The target was a ribosomal protein eL8/eL30/eS12/Gadd45 domain-containing protein from a Candidatus Woesearchaeota archaeon.

Target sequence: MKELKSLIEKGQVTVGTDLTLKNLRLGKIEKVLITKNCPADVREEILRFSDEVKIEQIDKTNIELGTICKKPYAISIIGYLKEK

Starting antibody Fv, numbered sequentially along each chain: VH: EVQLQESGPSLVKPSQTLSLTCSVTGDSISEDRWSWIRKFPGNKLEYMGYIRGIGRRRYHPSLKSRISITRDTSKNQYYLQLNSVTTEDTATYYCASDLESVWGAGTTVTVSS VL: DIVLTQSPATLSVTPGDSVSLSCRASQSVENLLHWYQQKSHESPRLLIKYASTLESGIPSRFSGSGSGTDFTLSINSVETEDFGMYFCQQVHNKVRTFGGGTKLEIK

The predicted pose of the binder on its target:
């Protein structure tokens, strides 16, 4: 959790909406983090999986999450891949 | 644009297996969630379960020992099988798309000797 | 299982009246609650998703509110085509459940 950068480097998370949704449809995600300002349409897409994965809203904006992930853009969604 | 159509017998004897087919047009069942729901006499609805495009299945716990939901993606059909039926399984059976936004017309199945 | 209790069981109104239908959950379902309409001899029709989001193609006289355990479907100025059954459904956990329904009928 505190070392999200490390998980990104190890390829253990998906960063961003498109990649996270792709892996959700493949059944590879165990948990999703969404930002408090996640766009409503994106939130609805993620909520379609609420019966299969844990969905947690964090007290961060997508700009703040982008900064945490060291990306030059806003990030609304992080997916945690299932253990291998 | 998406349409669902149930088919199967309207009368089944107690202890037999109820088998229904849902034919889907206008979308592929290889993605999303595809559900079976039934409505009892007296307007009580029960969510029976679903199959996802990836093959994952979820069933109502009260039905888990006797329900099976399967699919054939090449025919764009998914199926309900309910074993060991009793008169309490008499209902109108619906198939429905993801979010239950599009429903089939329903098929009434009576379980009677 | 999460039990959804709808009230009233029957609501008799004149076209033009505004009404509210209640759905109460036995435990919190957050905003993961949908509303359906079912007219005689028709399949259920999704009206409201996620407590308050109007489904595409549904008239704006329908609205939803609430979160947690208490939810309301409102119809502003009921029209003759609105009579029928109304069901709430929770989608919070794997065992999805429906309320018992409210019948909206002409007075």
């Amino acid at each position: 959790m505190k070392e999200l950068k490390s998980l990104i480097e190890k390829g253990q998370v998906t960063v961003g909406t498109d990649l996270t949704l792709k892996n959700l449809r493949l059944g590879k995600i165990e948990k999703v983090l969404i930002t408090k300002n996640c766009p409503a349409d994106v939130r609805e897409e993620i909520l379609r999986f609420s019966d299969e994965v844990k969905i947690e809203q964090i007290d961060k904006t997508n700009i703040e999450l982008g900064t945490i992930c060291k990306k030059p853009y806003a990030i609304s969604i992080i997916g945690y891949l299932k253990e291998k | 644009e998406v349409q669902l159509q149930e088919s199967g017998p309207s009368l089944v004897k107690p202890s037999q297996t109820l088998s229904l087919t849902c034919s889907v047009t206008g979308d592929s069942i290889s993605e999303d969630r595809w559900s079976w729901i039934r409505k009892f006499p007296g307007n009580k609805l029960e969510y029976m379960g679903y199959i996802r495009g990836i093959g994952r299945r979820r069933y109502h716990p009260s039905l888990k020992s006797r329900i099976s939901i399967t699919r054939d993606t090449s025919k764009n059909q998914y199926y309900l099988q309910l074993n060991s039926v009793t008169t309490e399984d008499t209902a109108t059976y619906y198939c429905a798309s993801d979010l239950e936004s599009v429903w089939g017309a329903g098929t009434t199945v009576t379980v009677s000797s | 299982d999460i039990v959804l209790t709808q009230s009233p069981a029957t609501l008799s109104v004149t076209p033009g009246d505004s009404v509210s239908l209640s759905c109460r959950a036995s435990q919190s379902v957050e905003n993961l609650l949908h509303w359906y309409q079912q007219k005689s001899h028709e399949s259920p029709r999704l009206l409201i998703k996620y407590a308050s989001t109007l489904e595409s193609g549904i008239p704006s006289r329908f609205s939803g509110s609430g979160s947690g355990t208490d939810f309301t479907l409102s119809i502003n100025s009921v029209e003759t085509e609105d009579f029928g059954m109304y069901f709430c459904q929770q989608v919070h956990n794997k065992v999805r459940t429906f309320g018992g329904g409210t019948k909206l009928e002409i007075k």

All structures and binding outcomes described here were computed, not measured.

## Mutant 1: heavy 56

The first swap was heavy Arg56→Lys. The arginine formed a salt bridge with target Glu52 and lay near the like charge of target Lys82. Predicted affinity was essentially unchanged, and the starting design was kept. Lysine lost the bridge and remained near Lys82, suggesting that this bridge was dispensable.

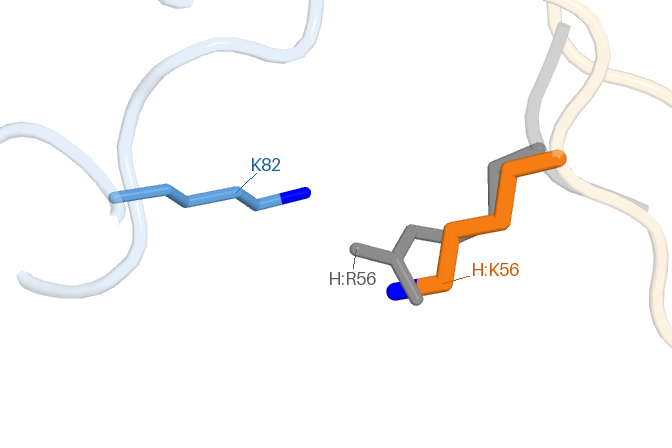
Heavy Arg56→Lys near target Lys82, with the old side chain gray, the new one orange and the target blue. In every panel, a dashed line is a polar contact in that particular model; the text follows the consensus of the predictions, so the two can differ.

## Mutant 2: heavy 54, light 49, 50 and 53

Heavy Ile54→Gln was combined with light Lys49→Asn, Tyr50→Val and Thr53→Asn. On the target, Ile54 rested against Leu26, Lys49 paired with Glu44, Tyr50 covered Glu44 and Leu47, and Thr53 grazed Glu44. The result was a predicted loss. The mutant could not be placed reliably; losing both nonpolar surface and a charge pair may have been responsible.

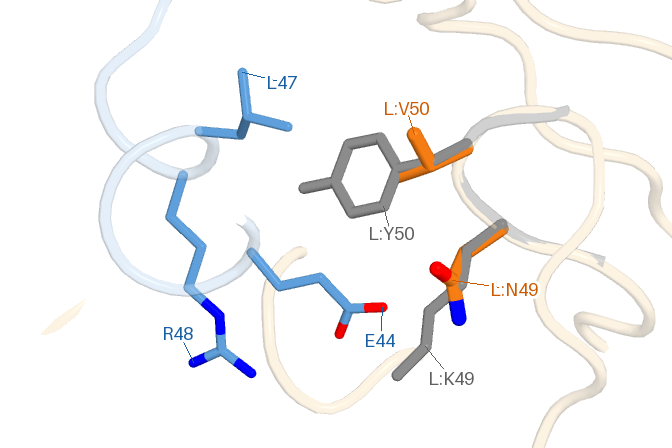
Light Tyr50→Val and Lys49→Asn beside target Glu44, Leu47 and Arg48.

## Mutant 3: light 91

Light Val91→Ile enlarged a CDR-L3 residue that only brushed target Ser50. Predicted affinity stayed about level, and the swap was dropped. Ile91 hydrogen-bonded to Ser50 through its backbone, and the extra carbon apparently added little.

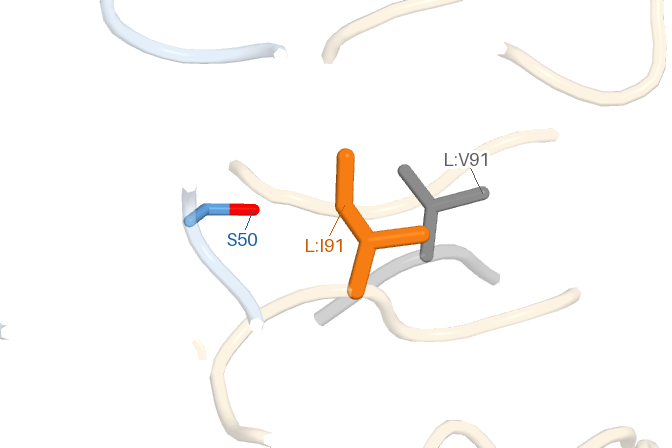
Light Val91→Ile beside target Ser50.

## Mutant 4: heavy 50

Heavy Tyr50→Ser replaced a CDR-H2 residue hydrogen-bonded to target Glu52. There was no clear predicted gain or loss, so the starting design remained. Serine made no lasting contact, but neighboring arginines also engaged Glu52 and may have made the bond redundant.

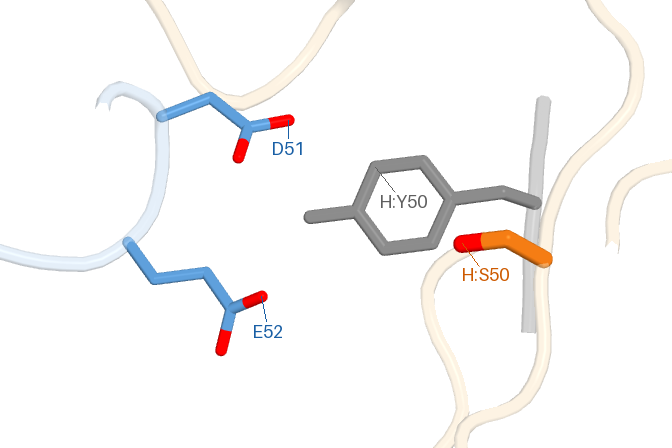
Heavy Tyr50→Ser near target Asp51 and Glu52.

## Mutant 5: heavy 99

In CDR-H3, heavy Leu99→Tyr changed a residue lying against target Arg48. Predicted affinity was higher, and this became the best design so far. Tyrosine kept that contact, and light Arg96 now pressed against target Asp51, although heavy Arg33 lost its hydrogen bond to the Arg48 backbone. The broad aromatic ring probably suited arginine's long chain and flat, charged tip better than leucine did.

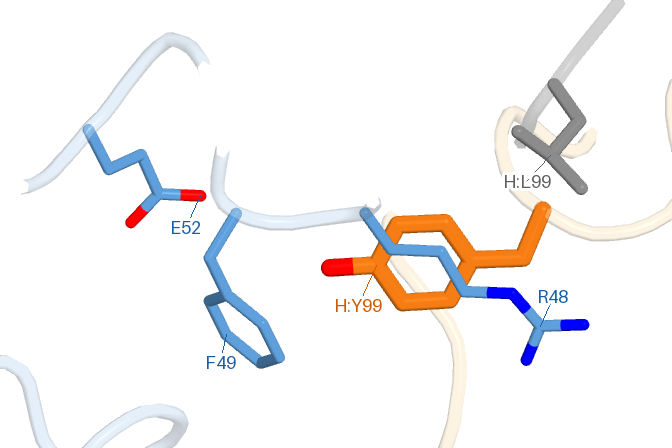
Heavy Leu99→Tyr with target Arg48, Phe49 and Glu52.

## Mutant 6: heavy 54 and 99, light 93 and 96

Heavy Ile54→Leu and Tyr99→Met accompanied light Asn93→Arg and Arg96→His. Ile54 and Tyr99 contacted target Leu26 and Arg48, respectively; Asn93 skimmed target Asp51, with which Arg96 formed a salt bridge. A large predicted loss followed, and no dependable binding geometry emerged. Removing the ring at Arg48 and the charge at Asp51 were plausible causes, though neither was isolated.

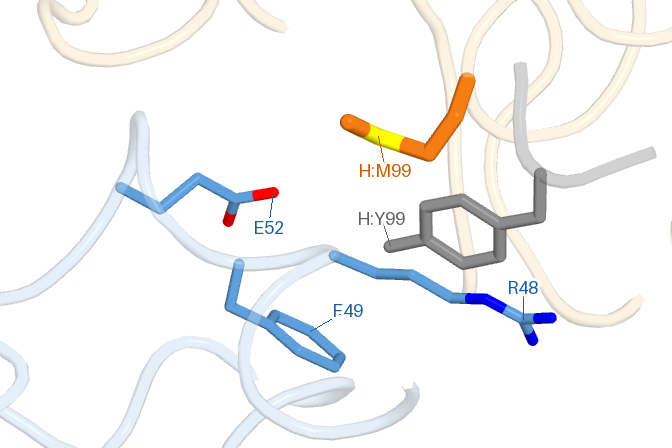
Heavy Tyr99→Met with target Arg48, Phe49 and Glu52.

## Mutant 7: heavy 52 and 54, light 32 and 91

This mutant carried heavy Arg52→Pro and Ile54→Phe with light Leu32→Ile and Val91→Leu. On the target, Arg52 lay against Phe49 and bridged to Glu52, while Ile54 touched Leu26. Leu32 contacted target Ser50, as Val91 now did through a backbone hydrogen bond. Predicted affinity was far lower, and the pose was uncertain. Proline removed a charge and may have distorted CDR-H2, but the other swaps could also have contributed.

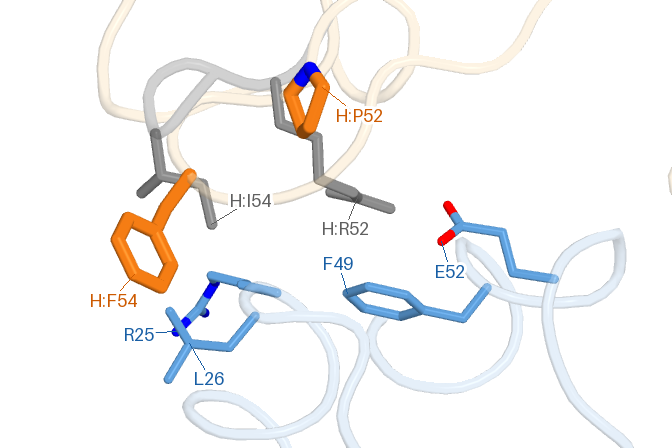
Heavy Ile54→Phe and Arg52→Pro near target Arg25, Leu26, Phe49 and Glu52.

## Mutant 8: heavy 50 and light 50

Heavy Tyr50→Met was paired with light Tyr50→Ala. The heavy tyrosine touched and hydrogen-bonded to target Glu52; the light one covered target Glu44 and Leu47. Together they produced a large predicted loss, with no trustworthy pose. Since heavy position 50 had tolerated serine in the starting design, the missing light-chain ring was the likelier cause.

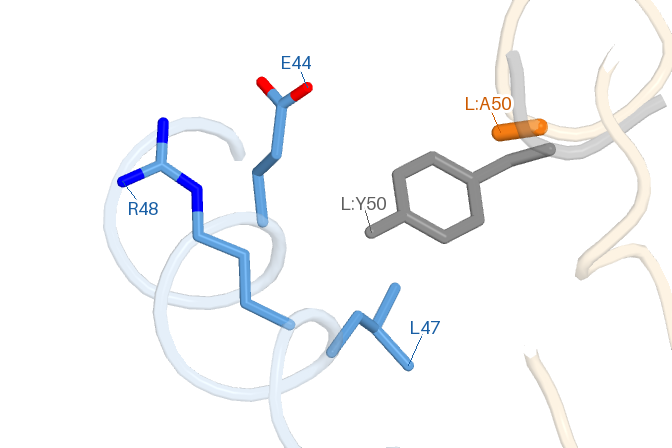
Light Tyr50→Ala beside target Glu44, Leu47 and Arg48.

## Mutant 9: heavy 99 and light 92

Heavy Tyr99→Asn and light His92→Tyr altered the residue against target Arg48 and one at the fringe of target Ser50 and Asp51. Predicted affinity was lower. Asn99 still reached Arg48, Tyr92 stayed peripheral, and light Tyr50 gained a hydrogen bond to the backbone of target Leu47. A small amide may have covered Arg48 less well than a ring, although Tyr92 could have shared the cost.

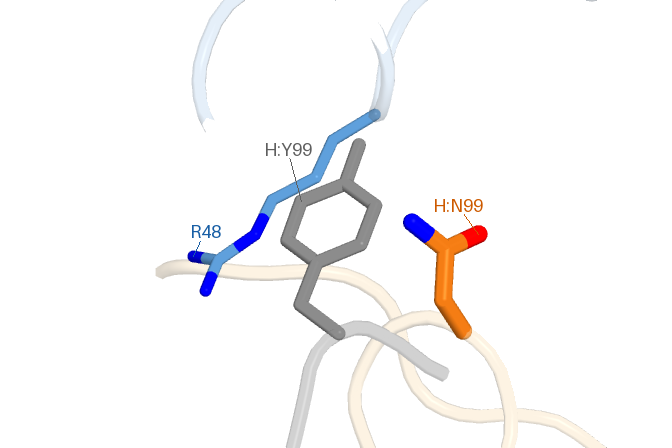
Heavy Tyr99→Asn beside target Arg48.

## Mutant 10: light 91

Light Val91→Leu, now made alone, changed the residue whose backbone bonded to target Ser50. It brought a predicted loss. The bond survived, so the contacts did not explain the result. Given the earlier tolerance of isoleucine, this position may have preferred a β-branched side chain.

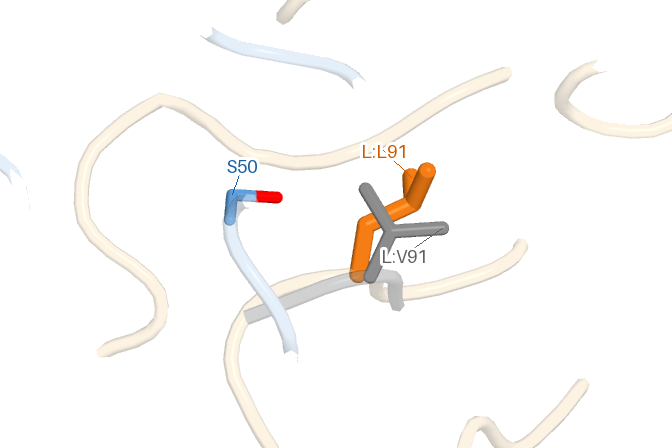
Light Val91→Leu beside target Ser50.

## Mutant 11: heavy 99

Heavy Tyr99→Ser shortened the side chain resting on target Arg48. Predicted affinity fell below that of the best design so far. Serine had no persistent target contact, and heavy Arg33 recovered its bond to the Arg48 backbone. Covering Arg48 therefore seemed worth more than that hydrogen bond.

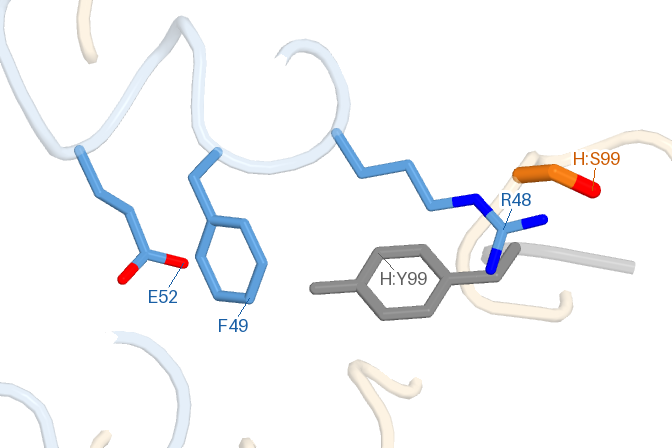
Heavy Tyr99→Ser with target Arg48, Phe49 and Glu52.

## Mutant 12: heavy 52, 54 and 58, light 96

Heavy Arg52→Lys, Ile54→Phe and Arg58→Gln were joined by light Arg96→Asn. On the target, Arg52 engaged Phe49 and Glu52, Ile54 met Leu26, Arg58 bonded to the Asp51 backbone, and Arg96 paired with the Asp51 side chain. The predicted loss was large, and the complex could not be modelled with confidence. Stripping arginines from around the acidic loop was a likely cause, though Phe54 may also have fitted poorly.

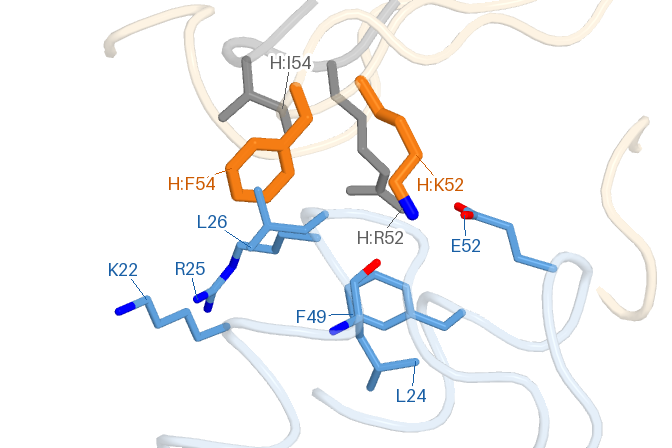
Heavy Arg52→Lys and Ile54→Phe near target Arg25, Leu26, Phe49 and Glu52.

## Mutant 13: light 92 and 94

Light His92→Asn and Lys94→Phe changed marginal CDR-L3 contacts: both residues grazed target Asp51, and His92 also target Ser50. The pair gave a predicted gain and joined heavy Tyr99 in the best design so far. Asn92 remained peripheral, while Phe94 formed a backbone-to-backbone hydrogen bond with Asp51. The loop may have settled more closely against the target, but the swaps' contributions could not be separated.

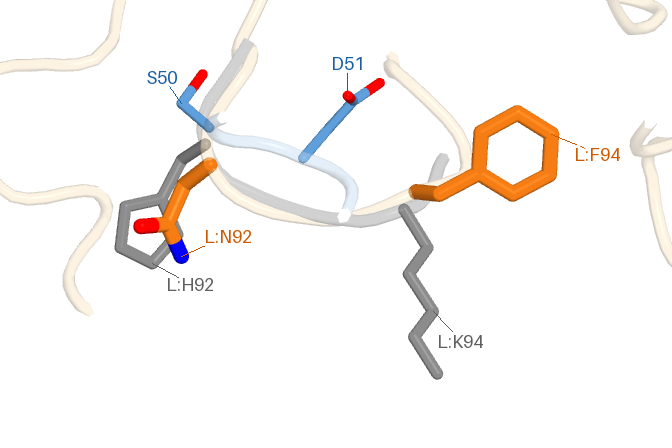
Light His92→Asn and Lys94→Phe beside target Ser50 and Asp51.

## Mutant 14: heavy 30, 53 and 58, light 32

Heavy Ser30→Ala, Gly53→Glu and Arg58→Lys came with light Leu32→His. Ser30 and Gly53 had no stable target contacts, Arg58 now only brushed target Asp51 and Glu52, and Leu32 lay against target Ser50. Predicted affinity was higher, and all four swaps were carried forward.

Glu53 lay along target Arg25 and formed a salt bridge with it. His32 kept the Ser50 contact, while Ala30 and Lys58 made no lasting ones. Heavy Arg52 and Arg56 also gained packing against target Glu52 and Leu26, respectively. The new charge pair was a plausible explanation, but was not tested alone.

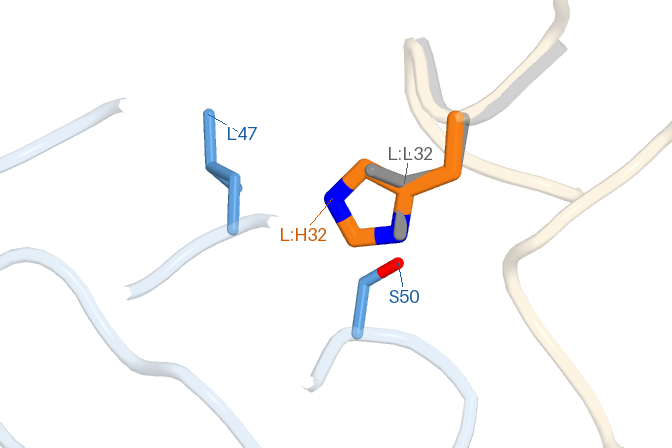
Light Leu32→His beside target Leu47 and Ser50.

## Mutant 15: heavy 98

Heavy Asp98→Gly removed a side chain that had paired with target Arg48 in the starting design but no longer made a steady contact. The outcome was a predicted loss, and the swap was discarded. Glycine made no contact either; heavy Arg52 lost its packing on target Glu52, while light Glu30 gained a salt bridge with target Lys54. The effect was probably indirect, perhaps through a more flexible CDR-H3.

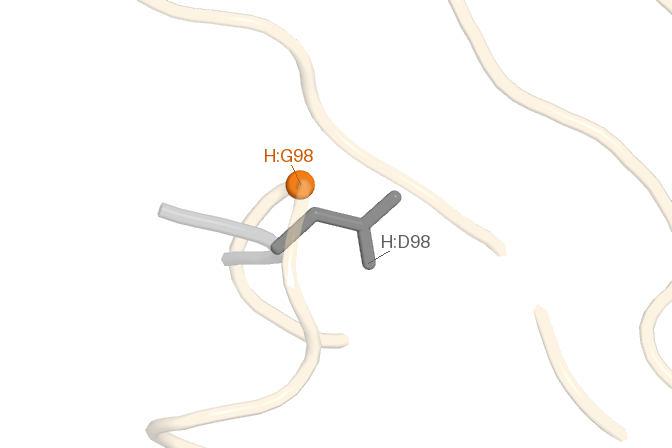
Heavy Asp98→Gly, with no target residue close enough to be drawn.

## The final design and the target's preferences

Mutant 14 was the best design overall, with a confidently modelled interface and far higher predicted affinity than the start. It carried heavy Ser30→Ala, Gly53→Glu, Arg58→Lys and Leu99→Tyr, and light Leu32→His, His92→Asn and Lys94→Phe.

Final sequence: VH: EVQLQESGPSLVKPSQTLSLTCSVTGDSIAEDRWSWIRKFPGNKLEYMGYIREIGRRKYHPSLKSRISITRDTSKNQYYLQLNSVTTEDTATYYCASDYESVWGAGTTVTVSS VL: DIVLTQSPATLSVTPGDSVSLSCRASQSVENHLHWYQQKSHESPRLLIKYASTLESGIPSRFSGSGSGTDFTLSINSVETEDFGMYFCQQVNNFVRTFGGGTKLEIK

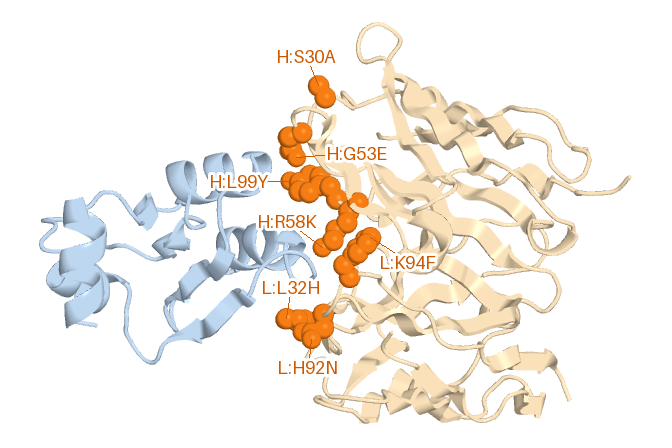
The final complex, with the target pale blue, the binder pale orange and the changed side chains as orange spheres.

The predictions favored positive charge around the target's acidic loop, Asp51 and Glu52, supplied by heavy Arg33, Arg52 and Arg56 and light Arg96. Light Val91 held the loop through backbone hydrogen bonds, and light His32 lay against target Ser50. Along the adjoining helix, they favored aromatic cover, with heavy Tyr99 on target Arg48 and light Tyr50 on target Leu47, flanked by light Lys49 paired with target Glu44. At the other helix, the preferred design placed nonpolar heavy Ile54 on target Leu26 and acidic heavy Glu53 on target Arg25.

Single swaps argued against serine at heavy 99, glycine at heavy 98 and leucine at light 91, whereas heavy Tyr50 and Arg56 each tolerated a replacement in the starting design. Changing heavy Arg52 or Ile54, or light Tyr50 or Arg96, always accompanied a predicted loss, but only in combined mutants. The predictions thus favored keeping these residues without establishing the importance of each.